# Substitutions in a nanobody against an actinomycete ABM domain protein

The starting design was a 123-residue nanobody that lay across helices, strands and loops of its target, an ABM domain-containing protein from Actinomycetes. Nothing was assayed: all structures and effects on binding were computed.

Target sequence: MIRIRGELVCADAAESDAVDHHLPEHAERTRAEPGCLAFEVVPTADPLVWRVDELFRDDDAVGAHRERMDGSAWARATAGIERRYAQVVTEAETG

Starting nanobody: EVQLVESGGGLVKPGGSLRLSCAASGRDFSFLDLAWFRQAPGKEREFVSAIYVLGKTKYADSVKGRFTISRDNAKNSLYLQMNSLRAEDTAVYYCAAAEIHFDTENENFVRYWGQGTLVTVSS

Structure prediction before any mutation:
Amino acid sequence: MIRIRGELVCADAAESDAVDHHLPEHAERTRAEPGCLAFEVVPTADPLVWRVDELFRDDDAVGAHRERMDGSAWARATAGIERRYAQVVTEAETG
Amino acid sequence: EVQLVESGGGLVKPGGSLRLSCAASGRDFSFLDLAWFRQAPGKEREFVSAIYVLGKTKYADSVKGRFTISRDNAKNSLYLQMNSLRAEDTAVYYCAAAEIHFDTENENFVRYWGQGTLVTVSS
């Protein structure tokens, strides 16, 4: 399993509004991906910071997610937003 | 601020080999997807190869079997081993980095660019 944790760190309210606007569709489509085991992007106490927590089955699943994002409204709207990843690791399956 | 600096370019005869390096400063490469692009005179910049955070690689069809991409996160470096070089490989080669989940083949999602290193393949 591939665990990805971090933050979206918006420069201003316009970037944070873009996250808020596009997140429902992005989350729905991401959770529908066969290899997506968990997906969460949630607000924090800082209105400019969003916490990201994602779990994918394997590296092929991460690759499929990347391909789906290419050309998406989410990718275009959020490409300029800073990502601060704290963890990108391979985890053993819980069993 | 991230700075990417390429090295290893030069003049080589057809059939020869070169190894390009890219060193980063200012930010750790560990959480970035990395790539090489190239631009021949009078042409648009084109994708050459990518290596992702967890090690998966991708190559343009024109370089498969001849070029090998690698990364060394401890040295904050990206490499491109170029073998069996041809005249059509002549170009300025650019180091590129993007955030995870963005397609590194799409230069519009590249966040950091190097200044480029010239590779000339000529008799």
């Amino acid at each position: 399993m591939i665990r990805i944790r971090g933050e979206l760190v918006c420069a201003d309210a316009a970037e944070s509004d873009a996250v808020d606007h596009h997140l429902p569709e992005h989350a729905e489509r991401t959770r529908a991906e066969p290899g997506c085991l968990a997906f969460e992007v949630v607000p924090t106490a800082d209105p400019l910071v969003w916490r990201v927590d994602e779990l994918f089955r394997d590296d092929d699943a991460v690759g499929a997610h990347r391909e789906r994002m290419d050309g998406s409204a989410w990718a275009r709207a959020t490409a300029g937003i800073e990502r601060r990843y704290a963890q990108v690791v391979t985890e053993a399956e819980t069993g | 601020e991230v700075q990417l600096v390429e090295s290893g370019g030069g003049l080589v005869k057809p059939g020869g080999s070169l190894r390009l390096s890219c060193a980063a400063s200012g930010r750790d490469f560990s959480f970035l997807d990395l790539a090489w692009f190239r631009q021949a005179p009078g042409k648009e910049r084109e994708f050459v190869s990518a290596i992702y955070v967890l090690g998966k690689t991708k190559y343009a069809d024109s370089v498969k079997g001849r070029f090998t991409i690698s990364r060394d996160n401890a040295k904050n470096s990206l490499y491109l081993q170029m073998n069996s070089l041809r005249a059509e490989d002549t170009a300025v080669y650019y180091c590129a980095a993007a955030e995870i989940h963005f397609d590194t083949e799409n230069e519009n999602f590249v966040r950091y660019w190097g200044q480029g290193t010239l590779v000339t393949v000529s008799s």

Residues are numbered sequentially along each chain, not by an antibody scheme. All three binding loops (CDRs) met the target. Phe31 of CDR1 and Val53 and Leu54 of CDR2 gathered around target Val88. In CDR3, His101 hydrogen-bonded to target Glu54, while Phe102 and Phe109 covered target Ala75 and Ala79. Each candidate was made from, and compared with, the best design so far, called the parent.

## 1. Phenylalanine in place of His101

Phenylalanine in place of His101 on the binder sent predicted binding far below the parent's. The histidine had hydrogen-bonded to target Glu54 and rested against target His65. The candidate could not be placed reliably, but a phenyl ring cannot donate that hydrogen bond, which may have contributed.

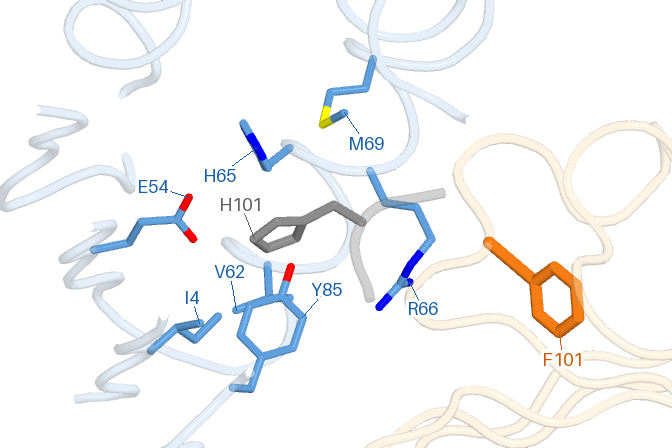
Phenylalanine (orange) in place of His101 (gray), overlaid on the parent's pose, with target residues including Glu54 and His65 in blue. In every panel, a dashed line is a polar contact in that particular model; the text goes by what most predictions agree on, which may be fewer bonds.

## 2. Aspartate in place of His101

With aspartate in place of His101, affinity was expected to decrease. No dependable pose emerged. The substitution would put a carboxylate where histidine had bonded to target Glu54, so repulsion was a plausible cause.

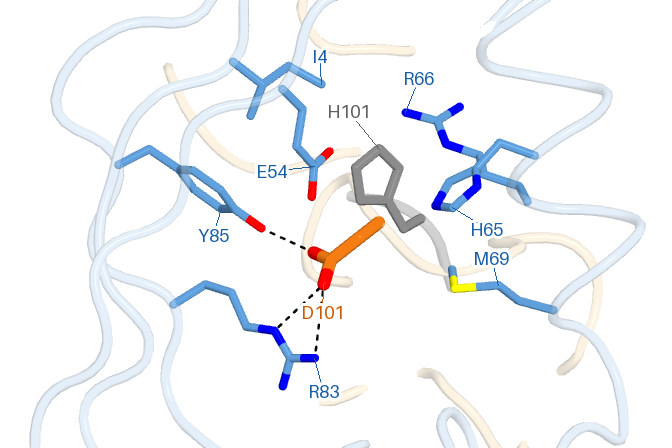
Aspartate in place of His101, with target Glu54, His65 and Arg83.

## 3. Glutamate in place of Phe102

When glutamate took the place of Phe102 in CDR3, modelled binding dropped steeply. The ring had lain against target Met69, Ala75, Ala79 and Arg83. The candidate's geometry was uncertain, but this largely nonpolar patch presumably offered little compensation for burying a charge.

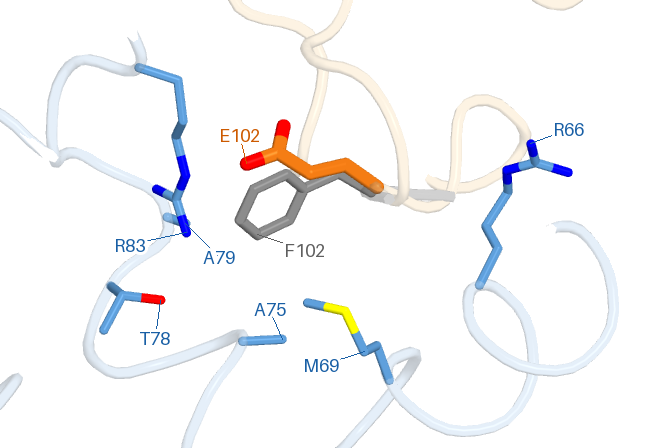
Glutamate in place of Phe102, overlaid on the parent's pose, with target Met69, Ala75, Ala79 and Arg83.

## 4. Tyrosine in place of Asp33

Tyrosine in place of Asp33 in CDR1 left predicted binding far weaker than the parent's. The aspartate had only grazed target Arg66, and the candidate had no trustworthy pose, so contacts did not explain the loss. Added bulk or the removal of negative charge near the arginine may have mattered.

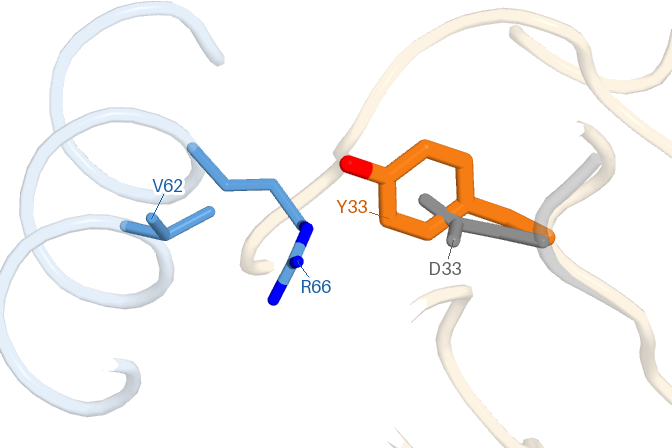
Tyrosine in place of Asp33, overlaid on the parent's pose, with target Val62 and Arg66.

## 5. Tyrosine in place of Arg111

With tyrosine in place of Arg111 in CDR3, affinity was expected to fall sharply. The arginine had only brushed the target from Gly80 to Arg83, and the tyrosine could not be located with confidence. Such light contact did not account for so large an effect.

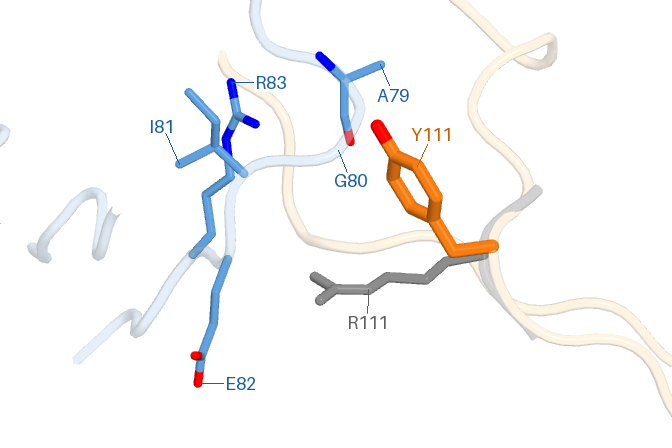
Tyrosine in place of Arg111, overlaid on the parent's pose, with target Ala79 through Arg83.

## 6. Arginine in place of His101

When arginine replaced His101, computed binding went far down. No reliable pose showed what became of the contacts with target Glu54 and His65. Arginine can pair with glutamate, but it was perhaps too long for this site.

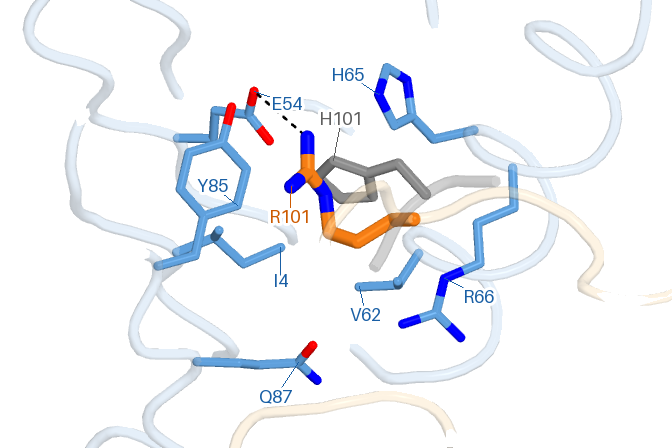
Arginine in place of His101, with target Glu54, His65 and Tyr85.

## 7. Lysine in place of Asp103

Lysine in place of Asp103 in CDR3 raised predicted binding above the parent's. The aspartate had sat against the like charge of target Asp70, whereas lysine formed salt bridges with target Glu67 and Asp70. Relief of that repulsion probably helped, even though binder Glu105 now lay near target Glu67. This candidate became the parent.

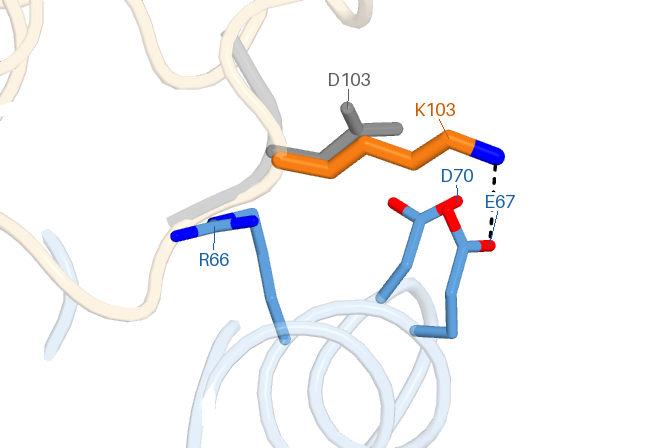
Lysine in place of Asp103, with target Arg66, Glu67 and Asp70.

## 8. Arginine in place of His101, with Lys103

With arginine in place of His101 in the new parent, affinity was expected to decrease. Histidine's hydrogen bond to target Glu54 gave way to a salt bridge, and the arginine also touched target Ile4 and hydrogen-bonded to target Tyr85. However, it came close to the positive charge of target Arg83, which may have outweighed those gains.

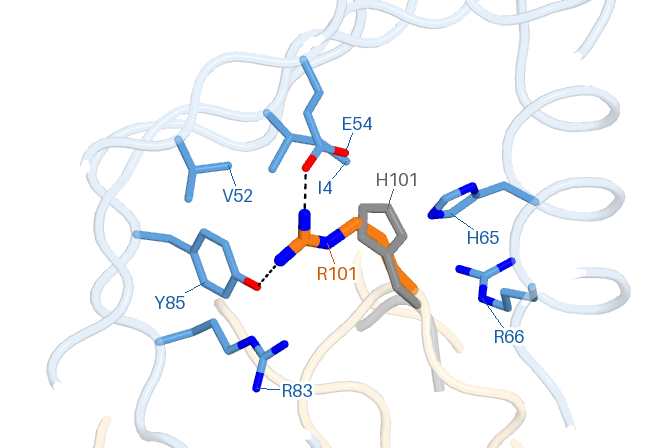
Arginine in place of His101, with target Ile4, Glu54, Arg83 and Tyr85.

## 9. Histidine in place of Asp33

When histidine replaced Asp33, modelled binding fell heavily. The aspartate's contact with target Arg66 had again been marginal, and the candidate's placement was unresolved. Together with the tyrosine result, this suggested a need for a small or acidic side chain here.

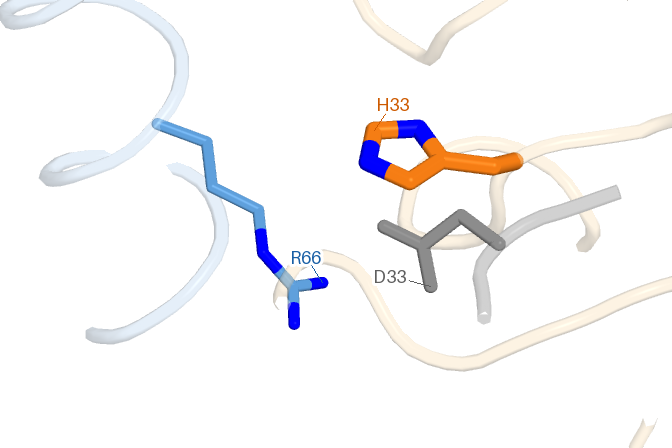
Histidine in place of Asp33, with target Arg66.

## 10. Leucine in place of Tyr52

Leucine in place of Tyr52 in CDR2 left predicted binding about level with the parent's. Either side chain leaned on target Arg66, so the aromatic ring appeared dispensable. Binder Thr104 and the backbone of Phe102 gained hydrogen bonds to that arginine, but binder Lys58 approached its like charge and Lys56 lost its salt bridge to target Asp60. The substitution was not kept.

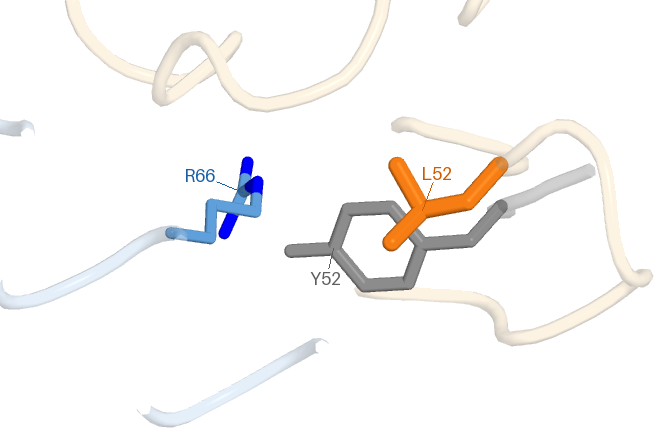
Leucine in place of Tyr52, with target Arg66.

## 11. Asparagine in place of Phe102

With asparagine in place of Phe102, a large decrease in affinity was predicted. No credible pose was obtained. Since a neutral polar residue fared badly, as glutamate had, the likely common cause was loss of the hydrophobic ring over target Met69, Ala75 and Ala79.

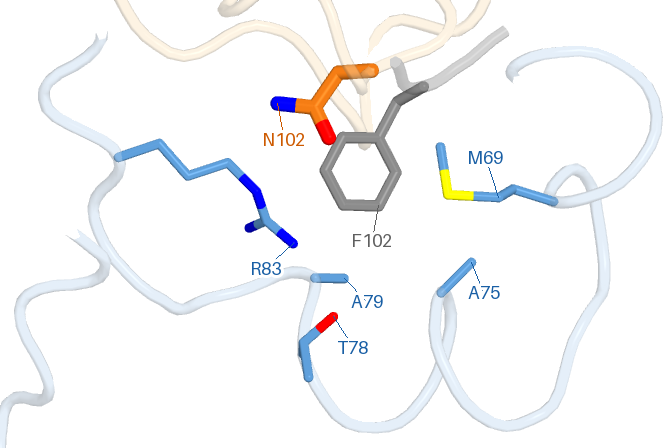
Asparagine in place of Phe102, with target Met69, Ala75, Ala79 and Arg83.

## 12. Aspartate in place of Glu99

When aspartate replaced Glu99 in CDR3, computed binding went up. Glutamate had simply rested against target Arg83, whereas aspartate formed a salt bridge with it and hydrogen-bonded to target Tyr85. The shorter side chain seemed to position the same charge better, although neighbouring contacts also shifted, with binder Ile100 reaching target Arg66 and Val88. Asp99 was carried forward alongside Lys103.

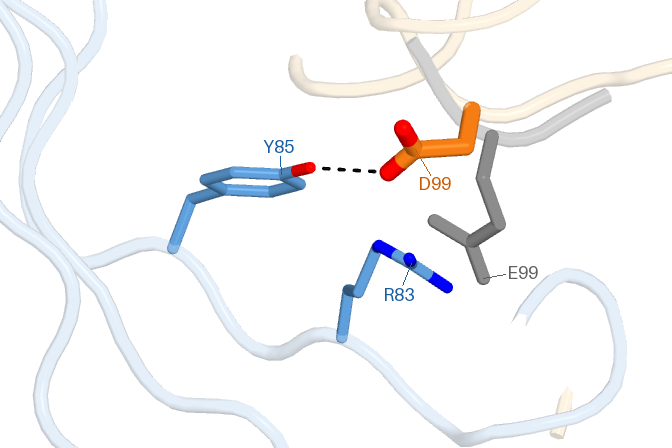
Aspartate in place of Glu99, with target Arg83 and Tyr85.

## 13. Leucine in place of Lys103

Leucine in place of Lys103 on the binder lifted predicted binding above the parent's. Lysine had touched target Asp70 and formed a salt bridge with target Glu67, while leucine merely skimmed target Arg66. Binder Leu54 gained contact with target Val89, and His101 with target Phe56 and His65, but binder Asp33 and Asp99 lost their salt bridges. These mixed changes did not clearly explain the gain, though they suggested that position 103 needed no positive charge. The candidate became the parent.

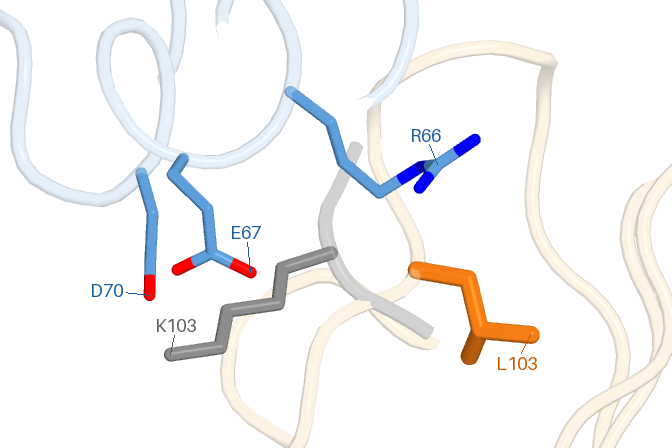
Leucine in place of Lys103, with target Arg66, Glu67 and Asp70.

## 14. Tyrosine in place of His101

With tyrosine in place of His101, affinity was expected to decline. Tyrosine kept a hydrogen bond to target Glu54 and reached target Ile4, Val62 and Arg66, but left Phe56. Binder Thr104 also lost its hydrogen bond to target Asp70, so the larger ring may have disturbed the seating of CDR3.

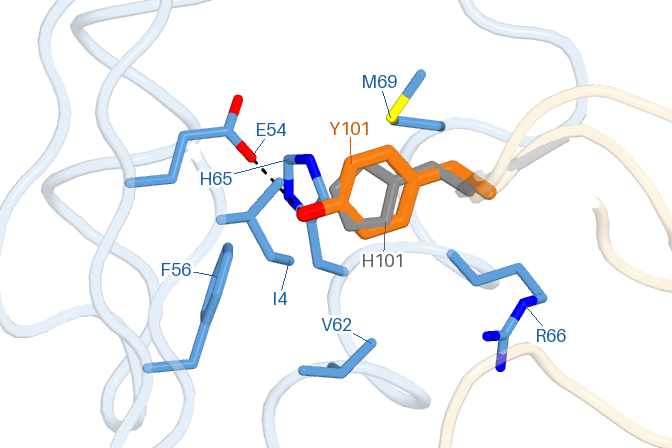
Tyrosine in place of His101, with target Glu54, Phe56, His65 and Met69.

## 15. Leucine in place of Phe31

When leucine replaced Phe31 in CDR1, modelled binding went down. Phenylalanine had stretched along the target strand from Tyr85 to Val88, whereas leucine touched those ends but missed Ala86 and Gln87. A broad, flat ring probably covered the strand better than a branched chain.

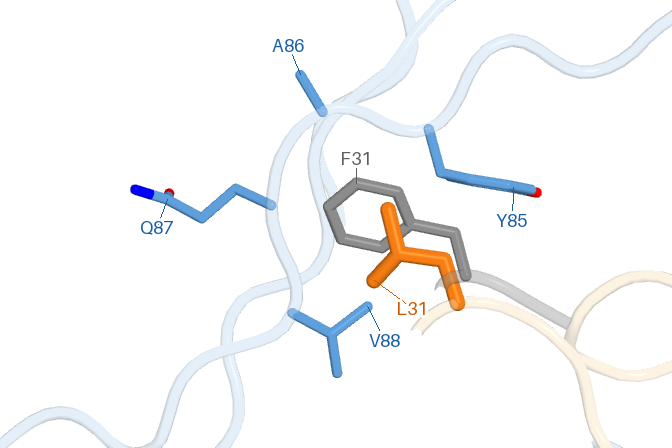
Leucine in place of Phe31, with target Tyr85 through Val88.

## 16. Arginine in place of His101, with Asp99 and Leu103

Arginine in place of His101 put predicted binding far below this parent's. It again paired with target Glu54 and hydrogen-bonded to target Tyr85, but it approached target Arg83 and gave up histidine's contacts with target Phe56 and Met69. Repulsion and poorer fit were the likely costs.

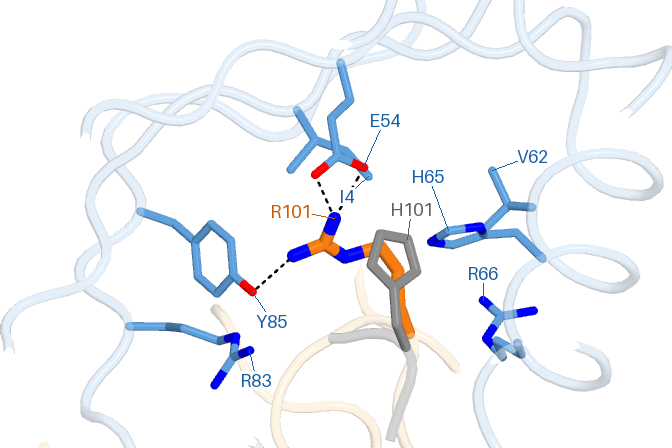
Arginine in place of His101, with target Glu54, His65, Arg83 and Tyr85.

## The best design and the target's preferences

The best design was candidate 13, with aspartate in place of Glu99 and leucine in place of the original Asp103. It was predicted to bind far better than the starting design, and its interface was modelled with confidence.

Final nanobody: EVQLVESGGGLVKPGGSLRLSCAASGRDFSFLDLAWFRQAPGKEREFVSAIYVLGKTKYADSVKGRFTISRDNAKNSLYLQMNSLRAEDTAVYYCAAADIHFLTENENFVRYWGQGTLVTVSS

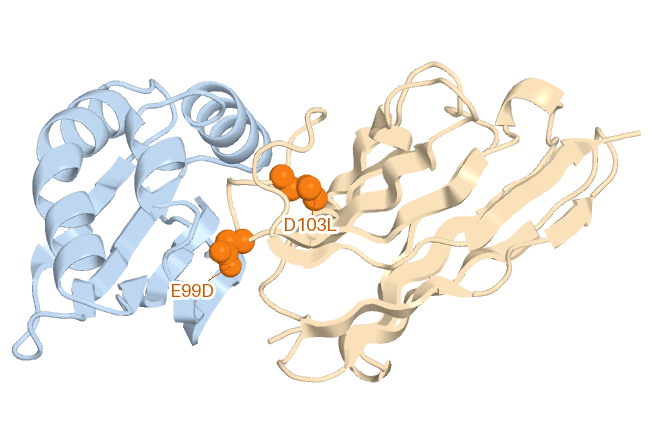
The final complex, with the target pale blue, the binder pale orange, and binder Asp99 and Leu103 as orange spheres.

The predictions favored an interface carried by CDR3, with histidine at 101 bonding to target Glu54 and phenylalanine at 102 covering the nonpolar patch around target Met69, Ala75 and Ala79. They also favored aspartate at 99 beside target Arg83, aspartate at 33 near target Arg66, and an aromatic ring at 31 along the target strand. Arginine was preferred to tyrosine at 111, where in the final design it hydrogen-bonded to the target backbone from Ala79 to Ile81. Position 52 accepted tyrosine or leucine, and position 103 did best with leucine.

By the same predictions, a binder should avoid an acid at 103 beside target Asp70, polar residues at 102 and rings at 33. It should also keep His101, since even replacements that still bonded to target Glu54 fared worse.